# Designing a minibinder against translation initiation factor IF-3

The target was translation initiation factor IF-3 from Chloroflexota, possibly a single domain of it.

Target sequence: MIRAREVRVIDDEASARYSAIREALEMASQRGLDLVEVAPNAVPPVCRLMDFGKFQYERAKRDRDARKAQKQIDVKEVRMRPKTGEHDIAFKTRDARRFLGQGAKVKVRIRFRGREITHPEVARDLLDRVVEELNDVAVVEQMPAMEGNSMLLVLAPRTS

Starting binder: DDEIEELFYMLAVADNSKEASKVIKFGYRIMKKEGLSESERKEVEDAIEGGEFLREFFFLEENQ

Predicted structure:
């Protein structure tokens, strides 16, 4: 929606001109077009007459489809404890690698029990190792951070 | 000053994403010149913004 009292209307039939917004809207109506702010940050805003309704519909449709595609991205969770043994770490890291290879995002969660939460550096060190091990196939989407009684790392698949 | 008038004409008549891209490139070329007044620089910036809007507008239309 155009909020300025005056606009600069650009038109291939005439030099760009400054009009009151009401006059510009009347011109658009007479031509069956919309008055579109192509440069809304200009002073006065620069406007062009064009069919904008279809554009807004198509843009909204594409934004919704993009969000739907993003919403459908698989997200897998791999869980550990601060004291997870090397064998289990290797196994879970291999799972994470497989999921990332399939195009899924991976949440690596370390859940604390009891006194473990007083030593979050243990979990962070573990997650830092996981990041290093998976660096060839993943990028960090979310750095290790506390989430309730857990520390959470989010990895996304590396794109070429 | 004649280049700025040409820039706004190109913005007014651009009818595809390629033409909108030319508006943007021409605008940046003008921006590199020494001696632009503050008002001239602002006009060129405004035209570049318009070109970017039109490039997206036409790109979406062209990919229906």
């Amino acid at each position: 929606m155009i909020r300025a009292r005056e606009v600069r209307v650009i038109d291939d039939e005439a030099s760009a001109r400054y009009s009151a917004i009401r006059e510009a809207l009347e011109m658009a109506s007479q031509r069956g077009l919309d008055l579109v702010e192509v440069a809304p940050n200009a002073v006065p805003p620069v406007c062009r007459l064009m069919d904008f309704g279809k554009f807004q519909y198509e843009r909204a449709k594409r934004d919704r489809d993009a969000r739907k595609a993003q919403k459908q991205i698989d997200v897998k969770e791999v869980r550990m404890r601060p004291k997870t043994g090397e064998h289990d770490i290797a196994f879970k890291t291999r799972d994470a690698r497989r999921f990332l290879g399939q195009g899924a995002k991976v949440k690596v969660r370390i859940r604390f029990r009891g006194r473990e939460i007083t030593h979050p550096e243990v979990a962070r060190d573990l997650l830092d190792r996981v990041v290093e091990e998976l660096n060839d196939v993943a990028v960090v989407e979310q750095m290790p951070a506390m989430e309730g009684n857990s520390m959470l790392l989010v990895l996304a698949p590396r794109t070429s | 000053d004649d280049e700025i008038e040409e820039l706004f004409y190109m913005l007014a008549v651009a009818d595809n994403s390629k033409e909108a891209s030319k508006v943007i490139k021409f605008g940046y070329r003008i921006m590199k010149k020494e001696g632009l007044s503050e008002s001239e620089r602002k006009e060129v910036e405004d035209a570049i913004e318009g070109g970017e809007f039109l490039r997206e507008f036409f790109f979406l239309e062209e990919n229906q």

All structures and outcomes here were computed, and none was checked by experiment.

## Helix 3 and the target's strand and loop

The replacement F53K, in the binder's third helix, underperformed the starting design in silico. The phenylalanine had rested against the target's V36, V38 and F52, whereas the lysine variant could not be placed reliably. A charged amine probably suited this hydrophobic patch poorly, and F53 stayed.

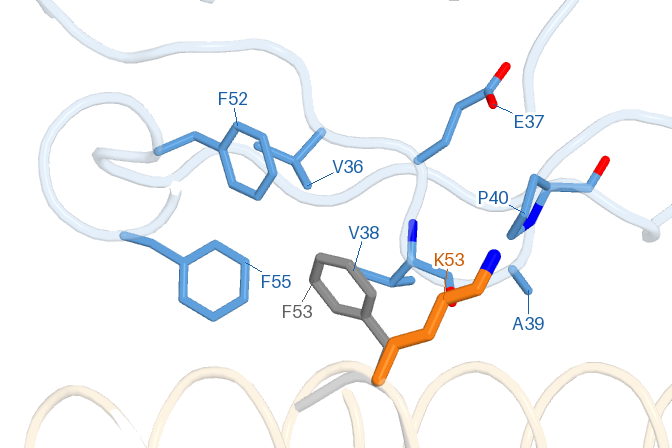
F53K overlaid on the earlier pose near target V36, V38 and F52, with the old side chain in gray, the new one in orange and target residues in blue. In every panel, a dashed line is a polar contact in that particular model; only those that persist from model to model count as bonds in the text.

With E43Q + D46S, predicted affinity increased, making this variant the best design so far. Binder position 43 gave up a salt bridge to target R8 and only grazed the target's N41–V43 loop. D46 had leaned on target A42, while S46 met target A39 and N41 and hydrogen-bonded to the N41 backbone.

The pose also shifted. Binder E5 gained a salt bridge to target R8 and a hydrogen bond to target Y18, and binder F8 moved from target R8 to A42. Binder L11 left target I10, and binder D15 lost its salt bridge to target R48. Neither replacement could be credited alone.

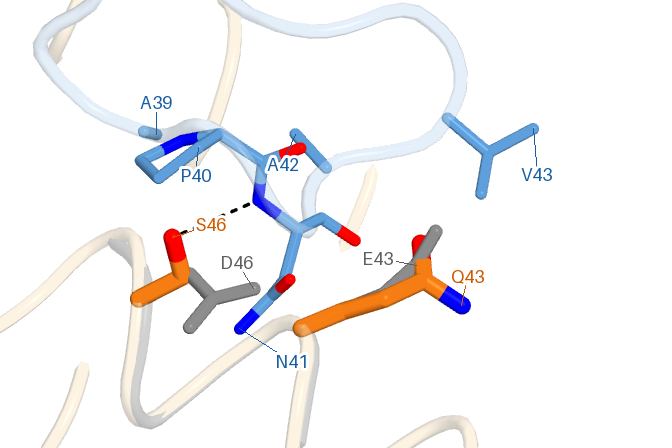
E43Q + D46S beside target A39, N41, A42 and V43, with the old binder overlaid on the new pose.

F8W + S46V was predicted to bind much more weakly and was dropped. F8, in helix 1, had touched target A42 and V46, while S46 held the same loop at target N41. No dependable pose emerged. Tryptophan adds bulk and valine lacks serine's hydroxyl, so either could have spoiled the fit.

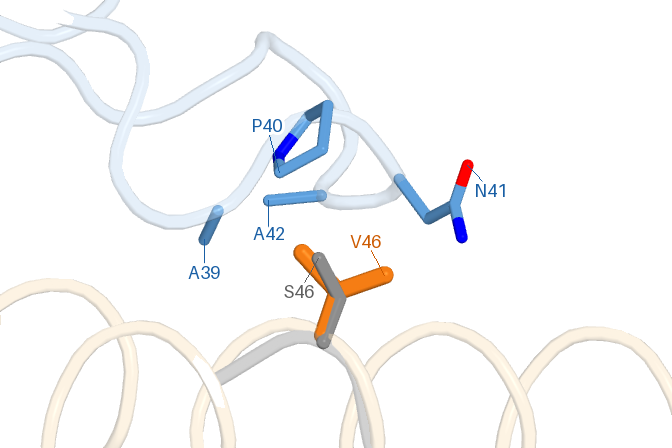
S46V overlaid on the earlier pose, next to target A39 through A42.

Predicted affinity decreased with F8Y + E56D, and both replacements were discarded. E56 had lain against target F55 and formed salt bridges with target R59 and R62, but the variant's placement was uncertain. The shorter aspartate may have reached the arginines poorly, or the tyrosine hydroxyl may have been unwelcome beside target A42 and V46.

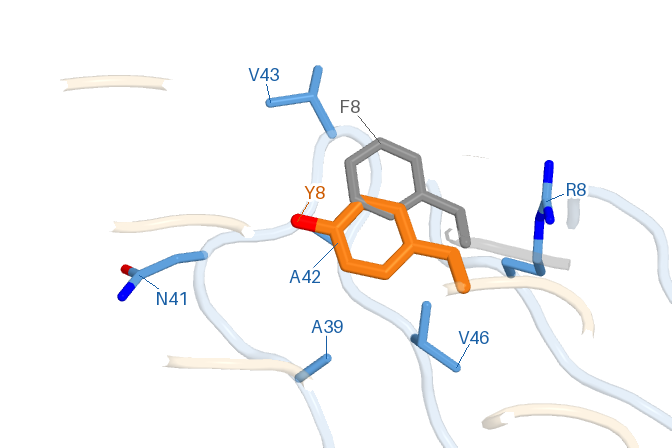
F8Y among target R8, A42, V43 and V46.

F53R greatly underperformed the best design so far in silico. By now the binder's ring was surrounded by target V36, V38, M50, F52 and F55, and arginine yielded no trustworthy pose. As with lysine, the likely problem was putting a charge on a nonpolar surface.

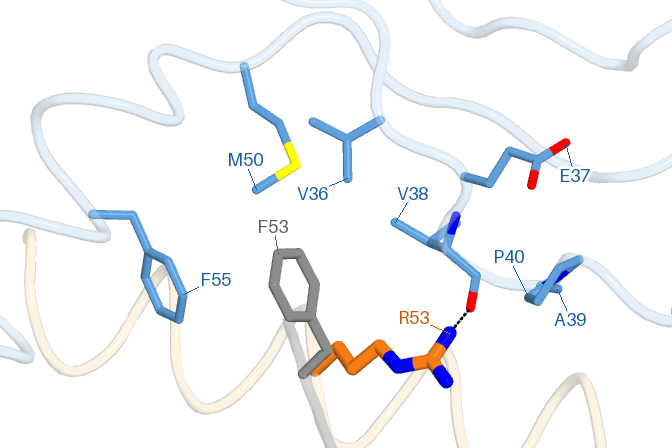
F53R near target V36, V38, M50 and F55.

S46M + F53E was predicted to destabilize the complex severely, and it too was set aside. Its contacts could not be assigned. Glutamate brought the opposite charge to the hydrophobic patch that F53 had covered, but methionine also removed the serine hydroxyl beside target N41, so the blame could not be divided.

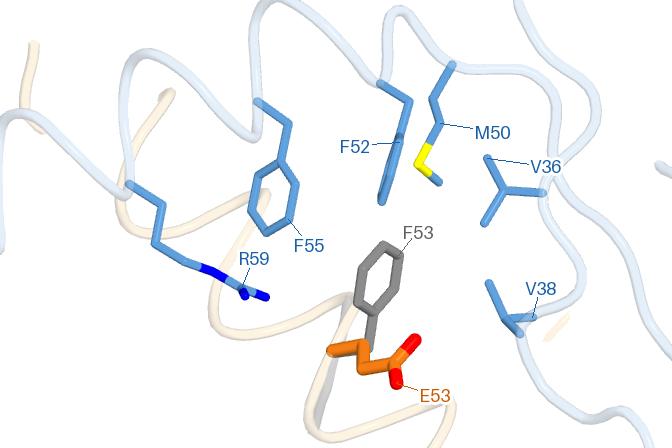
F53E overlaid on the earlier pose, facing target V36, V38, M50, F52 and F55.

Q43S left predicted affinity about the same, and Q43 was retained. Glutamine had only brushed the target's N41–V43 loop, whereas serine hydrogen-bonded to the backbone of target N41. A new hydrogen bond need not bring a net gain, since both partners must give up bonds to water.

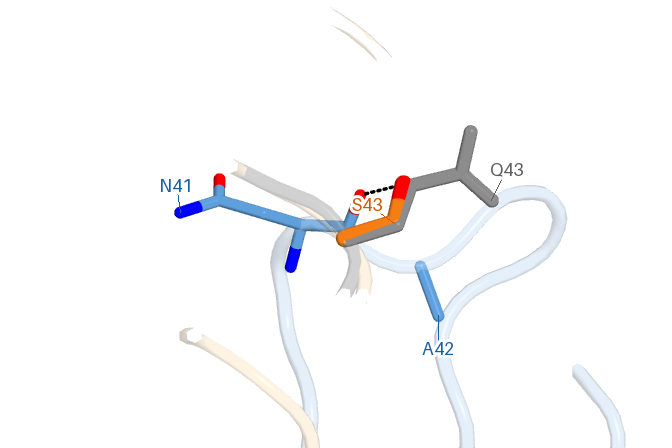
Q43S beside target N41 and A42, with the old binder overlaid on the new pose.

## Helix 1 near target R8

For E5Q + Q43K, predicted affinity decreased sharply, and neither was kept. Binder E5 had engaged target R8 and Y18, while the variant had no reliable placement. Glutamine cannot form a salt bridge, and lysine put a positive charge at a position that had once paired with target R8. Both could have made the binder less complementary to that arginine.

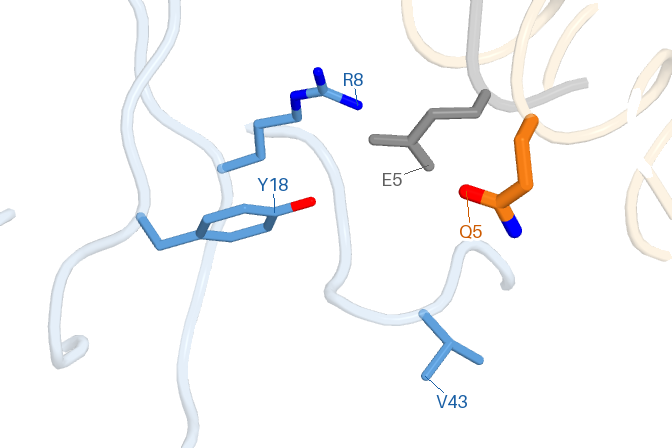
E5Q with target R8, Y18 and V43.

F8L was predicted to bind more tightly and became the best design so far. Leucine kept phenylalanine's contacts with target A42 and V46. Nearby, binder Q43 settled against target A42 and hydrogen-bonded to the backbone of target V43, and binder L54 reached target V38. The smaller hydrophobic side chain may have let its neighbors seat more closely, which would also fit the setbacks of the variants containing F8W and F8Y.

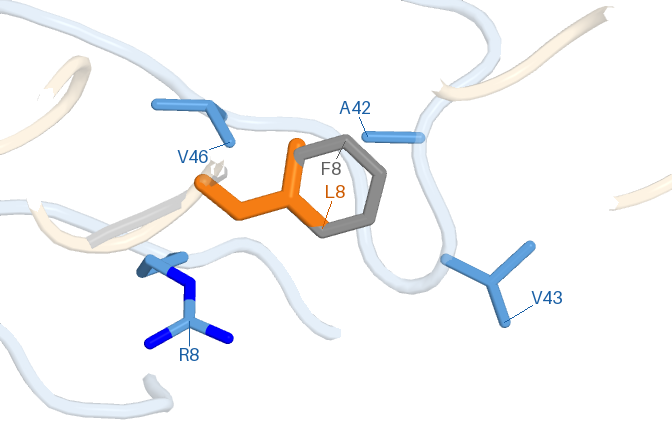
F8L among target R8, A42, V43 and V46.

## Along helix 3

F59W made no appreciable difference in silico and was not adopted here. The binder's phenylalanine had made no lasting contact with the target, and tryptophan merely skimmed target R62, suggesting a position at the rim of the interface.

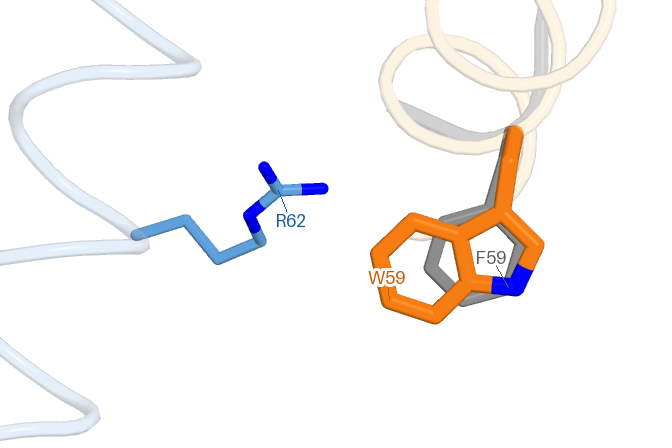
F59W beside target R62.

E49I + E56D + F58Y was predicted to destabilize the complex and was discarded. The pose shifted, with binder position 49 still only glancing off target V38. Y58 gained a hydrogen bond to target R48, which F58 had hardly reached, but D56 lost the salt bridges to target R59 and R62. Shortening that acid was a plausible cause, although E56D was never tested alone.

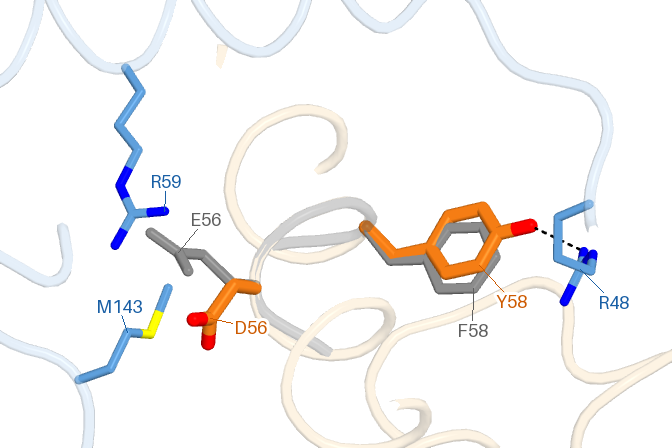
E56D + F58Y with target R48, R59 and M143, the old binder overlaid on the new pose.

S46I underperformed by a wide margin in silico, so serine stayed. Isoleucine touched target A39, P40 and N41 but lacked the hydrogen bond to the N41 backbone. Binder Q43 also lost target A42, E5 lost target Y18, and V13 lost its hold on target I10. The loop seemed to favor a small hydrogen-bonding residue over extra hydrophobic bulk.

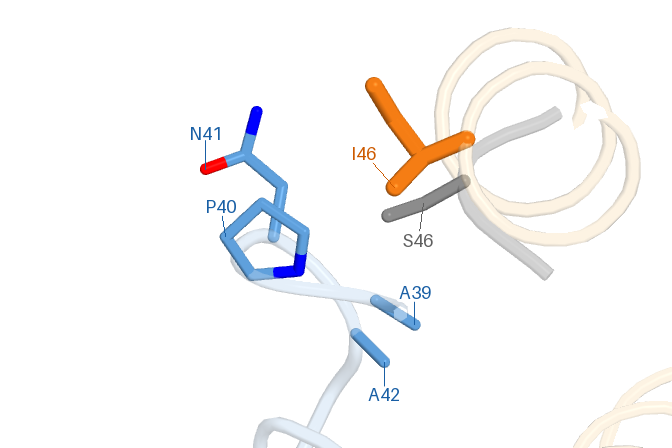
S46I against target A39, P40, N41 and A42.

## The target's sheet and neighboring surfaces

A12L + F59W outperformed the best design so far in silico, and both replacements were carried forward. The binder's alanine had lain against target R8, while leucine spread across target R8, V9, I10, A16 and V46 and preserved the backbone hydrogen bond to target R48. Binder L8 gained contact with target R8, though E5 lost its bond to target Y18 and V13 loosened from target I10.

W59 again only skimmed target R62. Because F59W alone had been neutral on the same background, the gain most likely came from L12 covering more of the sheet.

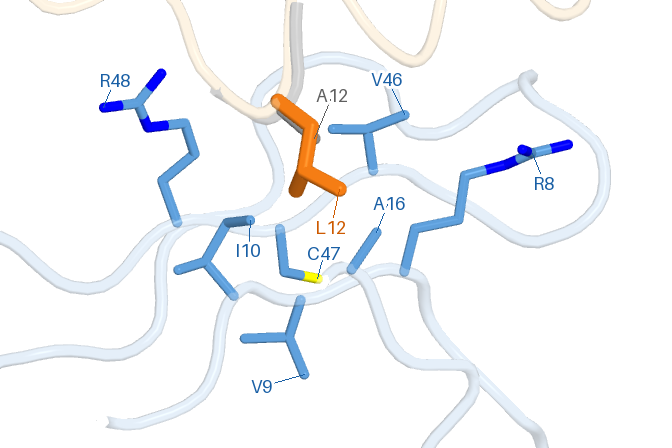
A12L among target R8, V9, I10, A16, V46 and R48.

With Q43L, predicted affinity decreased, and glutamine remained. Leucine touched target N41 and A42 but gave up glutamine's hydrogen bond to the backbone of target V43. Binder S46 also lost its bond to target N41 and its contact with target A39, although binder L11 picked up A39. Together with the earlier tolerance of serine, this suggested that position 43 benefited from a hydrogen-bonding side chain.

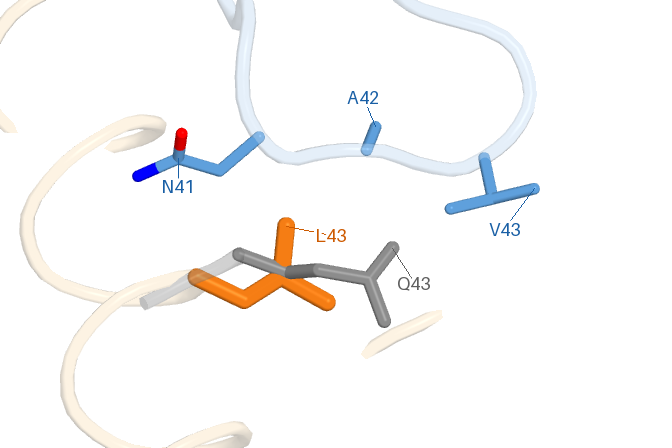
Q43L beside target N41, A42 and V43.

L12I + F53I was predicted to bind far more weakly and was rejected. I12 kept the same target partners as leucine. I53, however, retained only target F55, losing V36, V38, M50 and F52, and binder L60 parted from target R59. The contacts pointed to position 53, where hydrophobicity without the ring's reach seemed insufficient, but a cost from I12 could not be excluded.

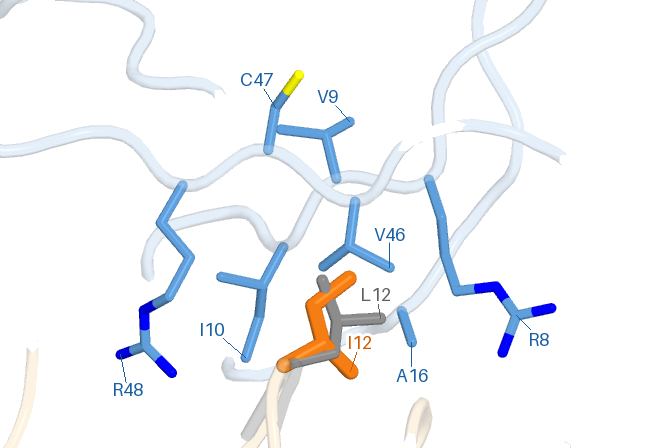
L12I among target R8, V9, I10, A16, V46 and R48.

V13M + F57Y + E61R was predicted to stabilize the complex, giving a new best design so far. M13 lay against target I10, which valine had only grazed. Y57 kept phenylalanine's contacts with target M50 and F55, and binder position 61 had no persistent target partner before or after. Methionine's longer reach was the visible difference, but no variant separated the effects of these replacements.

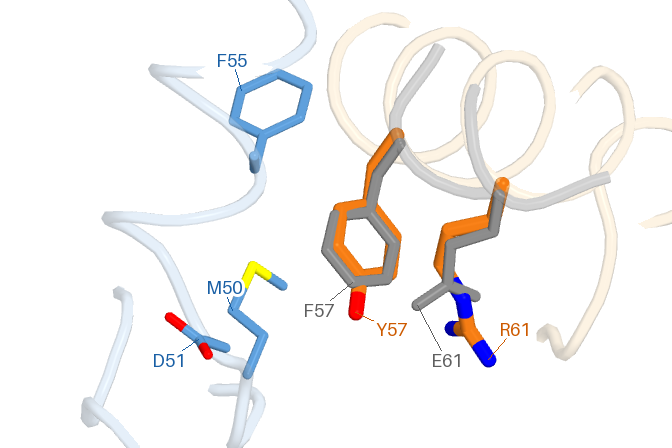
F57Y + E61R with target M50, D51 and F55.

L12D + G50Y brought a steep decrease in predicted affinity and was not kept. L12 had covered the sheet around target I10 and V46, and binder G50 had formed a backbone-to-backbone hydrogen bond with target V38. The variant could not be positioned with any certainty. Aspartate may have been costly to bury, and tyrosine may have blocked the close approach that glycine allowed.

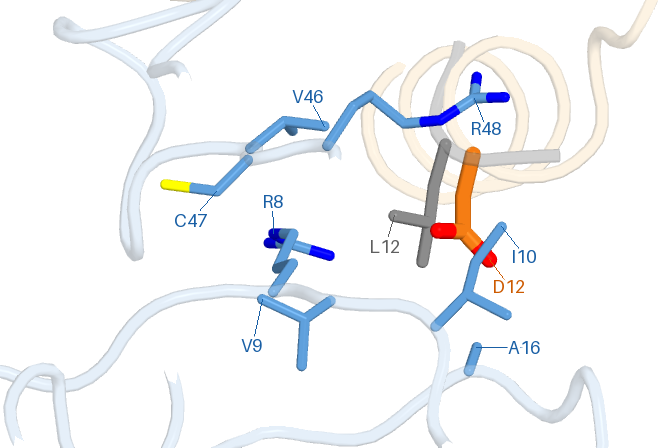
L12D overlaid on the earlier pose, near target R8, I10, A16 and V46.

S46Q + E49N underperformed in silico, leaving the best design so far unchanged. Q46 touched target A39, P40 and N41 without serine's hydrogen bond, and N49 lost glutamate's faint contact with target V38. Binder G50 also lost its backbone bond to target V38, and Q43 no longer rested on target V43. As with S46I, a larger residue at position 46 may have pushed helix 3 off the loop, though E49N could have contributed.

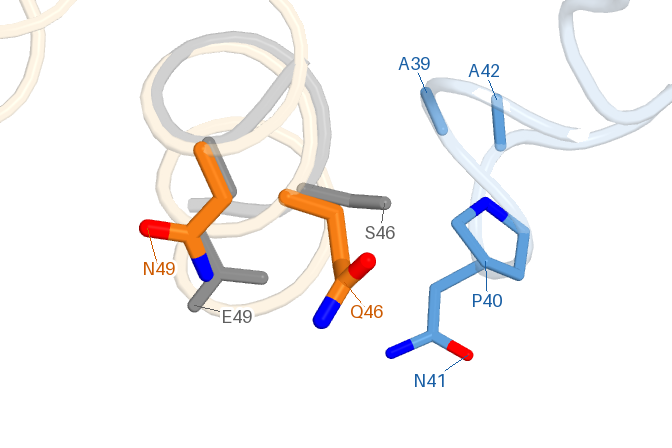
S46Q + E49N beside target A39 through A42.

## The whole interface

The best design overall carried F8L + A12L + V13M + E43Q + D46S + F57Y + F59W + E61R. It was predicted to bind far more tightly than the starting design, and its interface was modelled with confidence.

Final binder: DDEIEELLYMLLMADNSKEASKVIKFGYRIMKKEGLSESERKQVESAIEGGEFLREYFWLRENQ

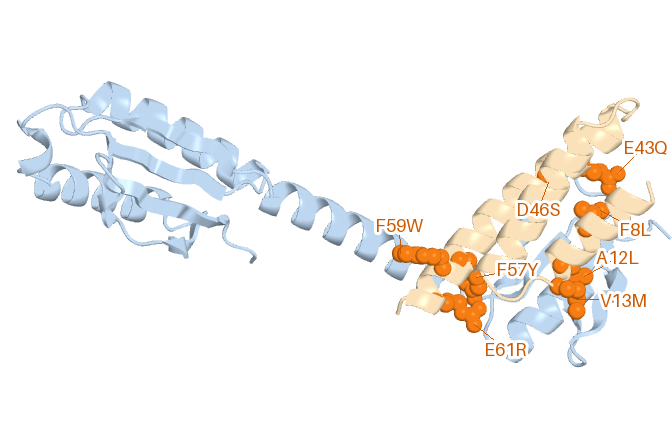
The final complex, with the target in pale blue, the binder in pale orange and side chains that differ from the start as orange spheres.

On helix 1, the predictions favored aliphatic side chains against the target's sheet: leucine at positions 8 and 12, accompanied by L11 and M13. Binder L11, L12 and A14 made backbone hydrogen bonds to target R48, and the acidic E5 paired with target R8.

On helix 3, they favored a neutral polar residue at 43 and a small serine at 46 to bond with the backbone of the target's loop, with G50 close against target V38. Binder F53 covered the hydrophobic patch of target V36, V38, M50, F52 and F55, flanked by the binder's L54, Y57 and L60. Glutamate at 56 reached target R59 and R62, whereas binder positions 59 and 61 made little or no contact.

The clearest things to avoid in these predictions were charge at binder position 53, bulk at 46 and a hydrophobic residue at 43. Variants with several replacements argued more tentatively against larger rings at 8, charge at 12, a large side chain at 50, a smaller one at 53, neutralizing E5 and shortening E56.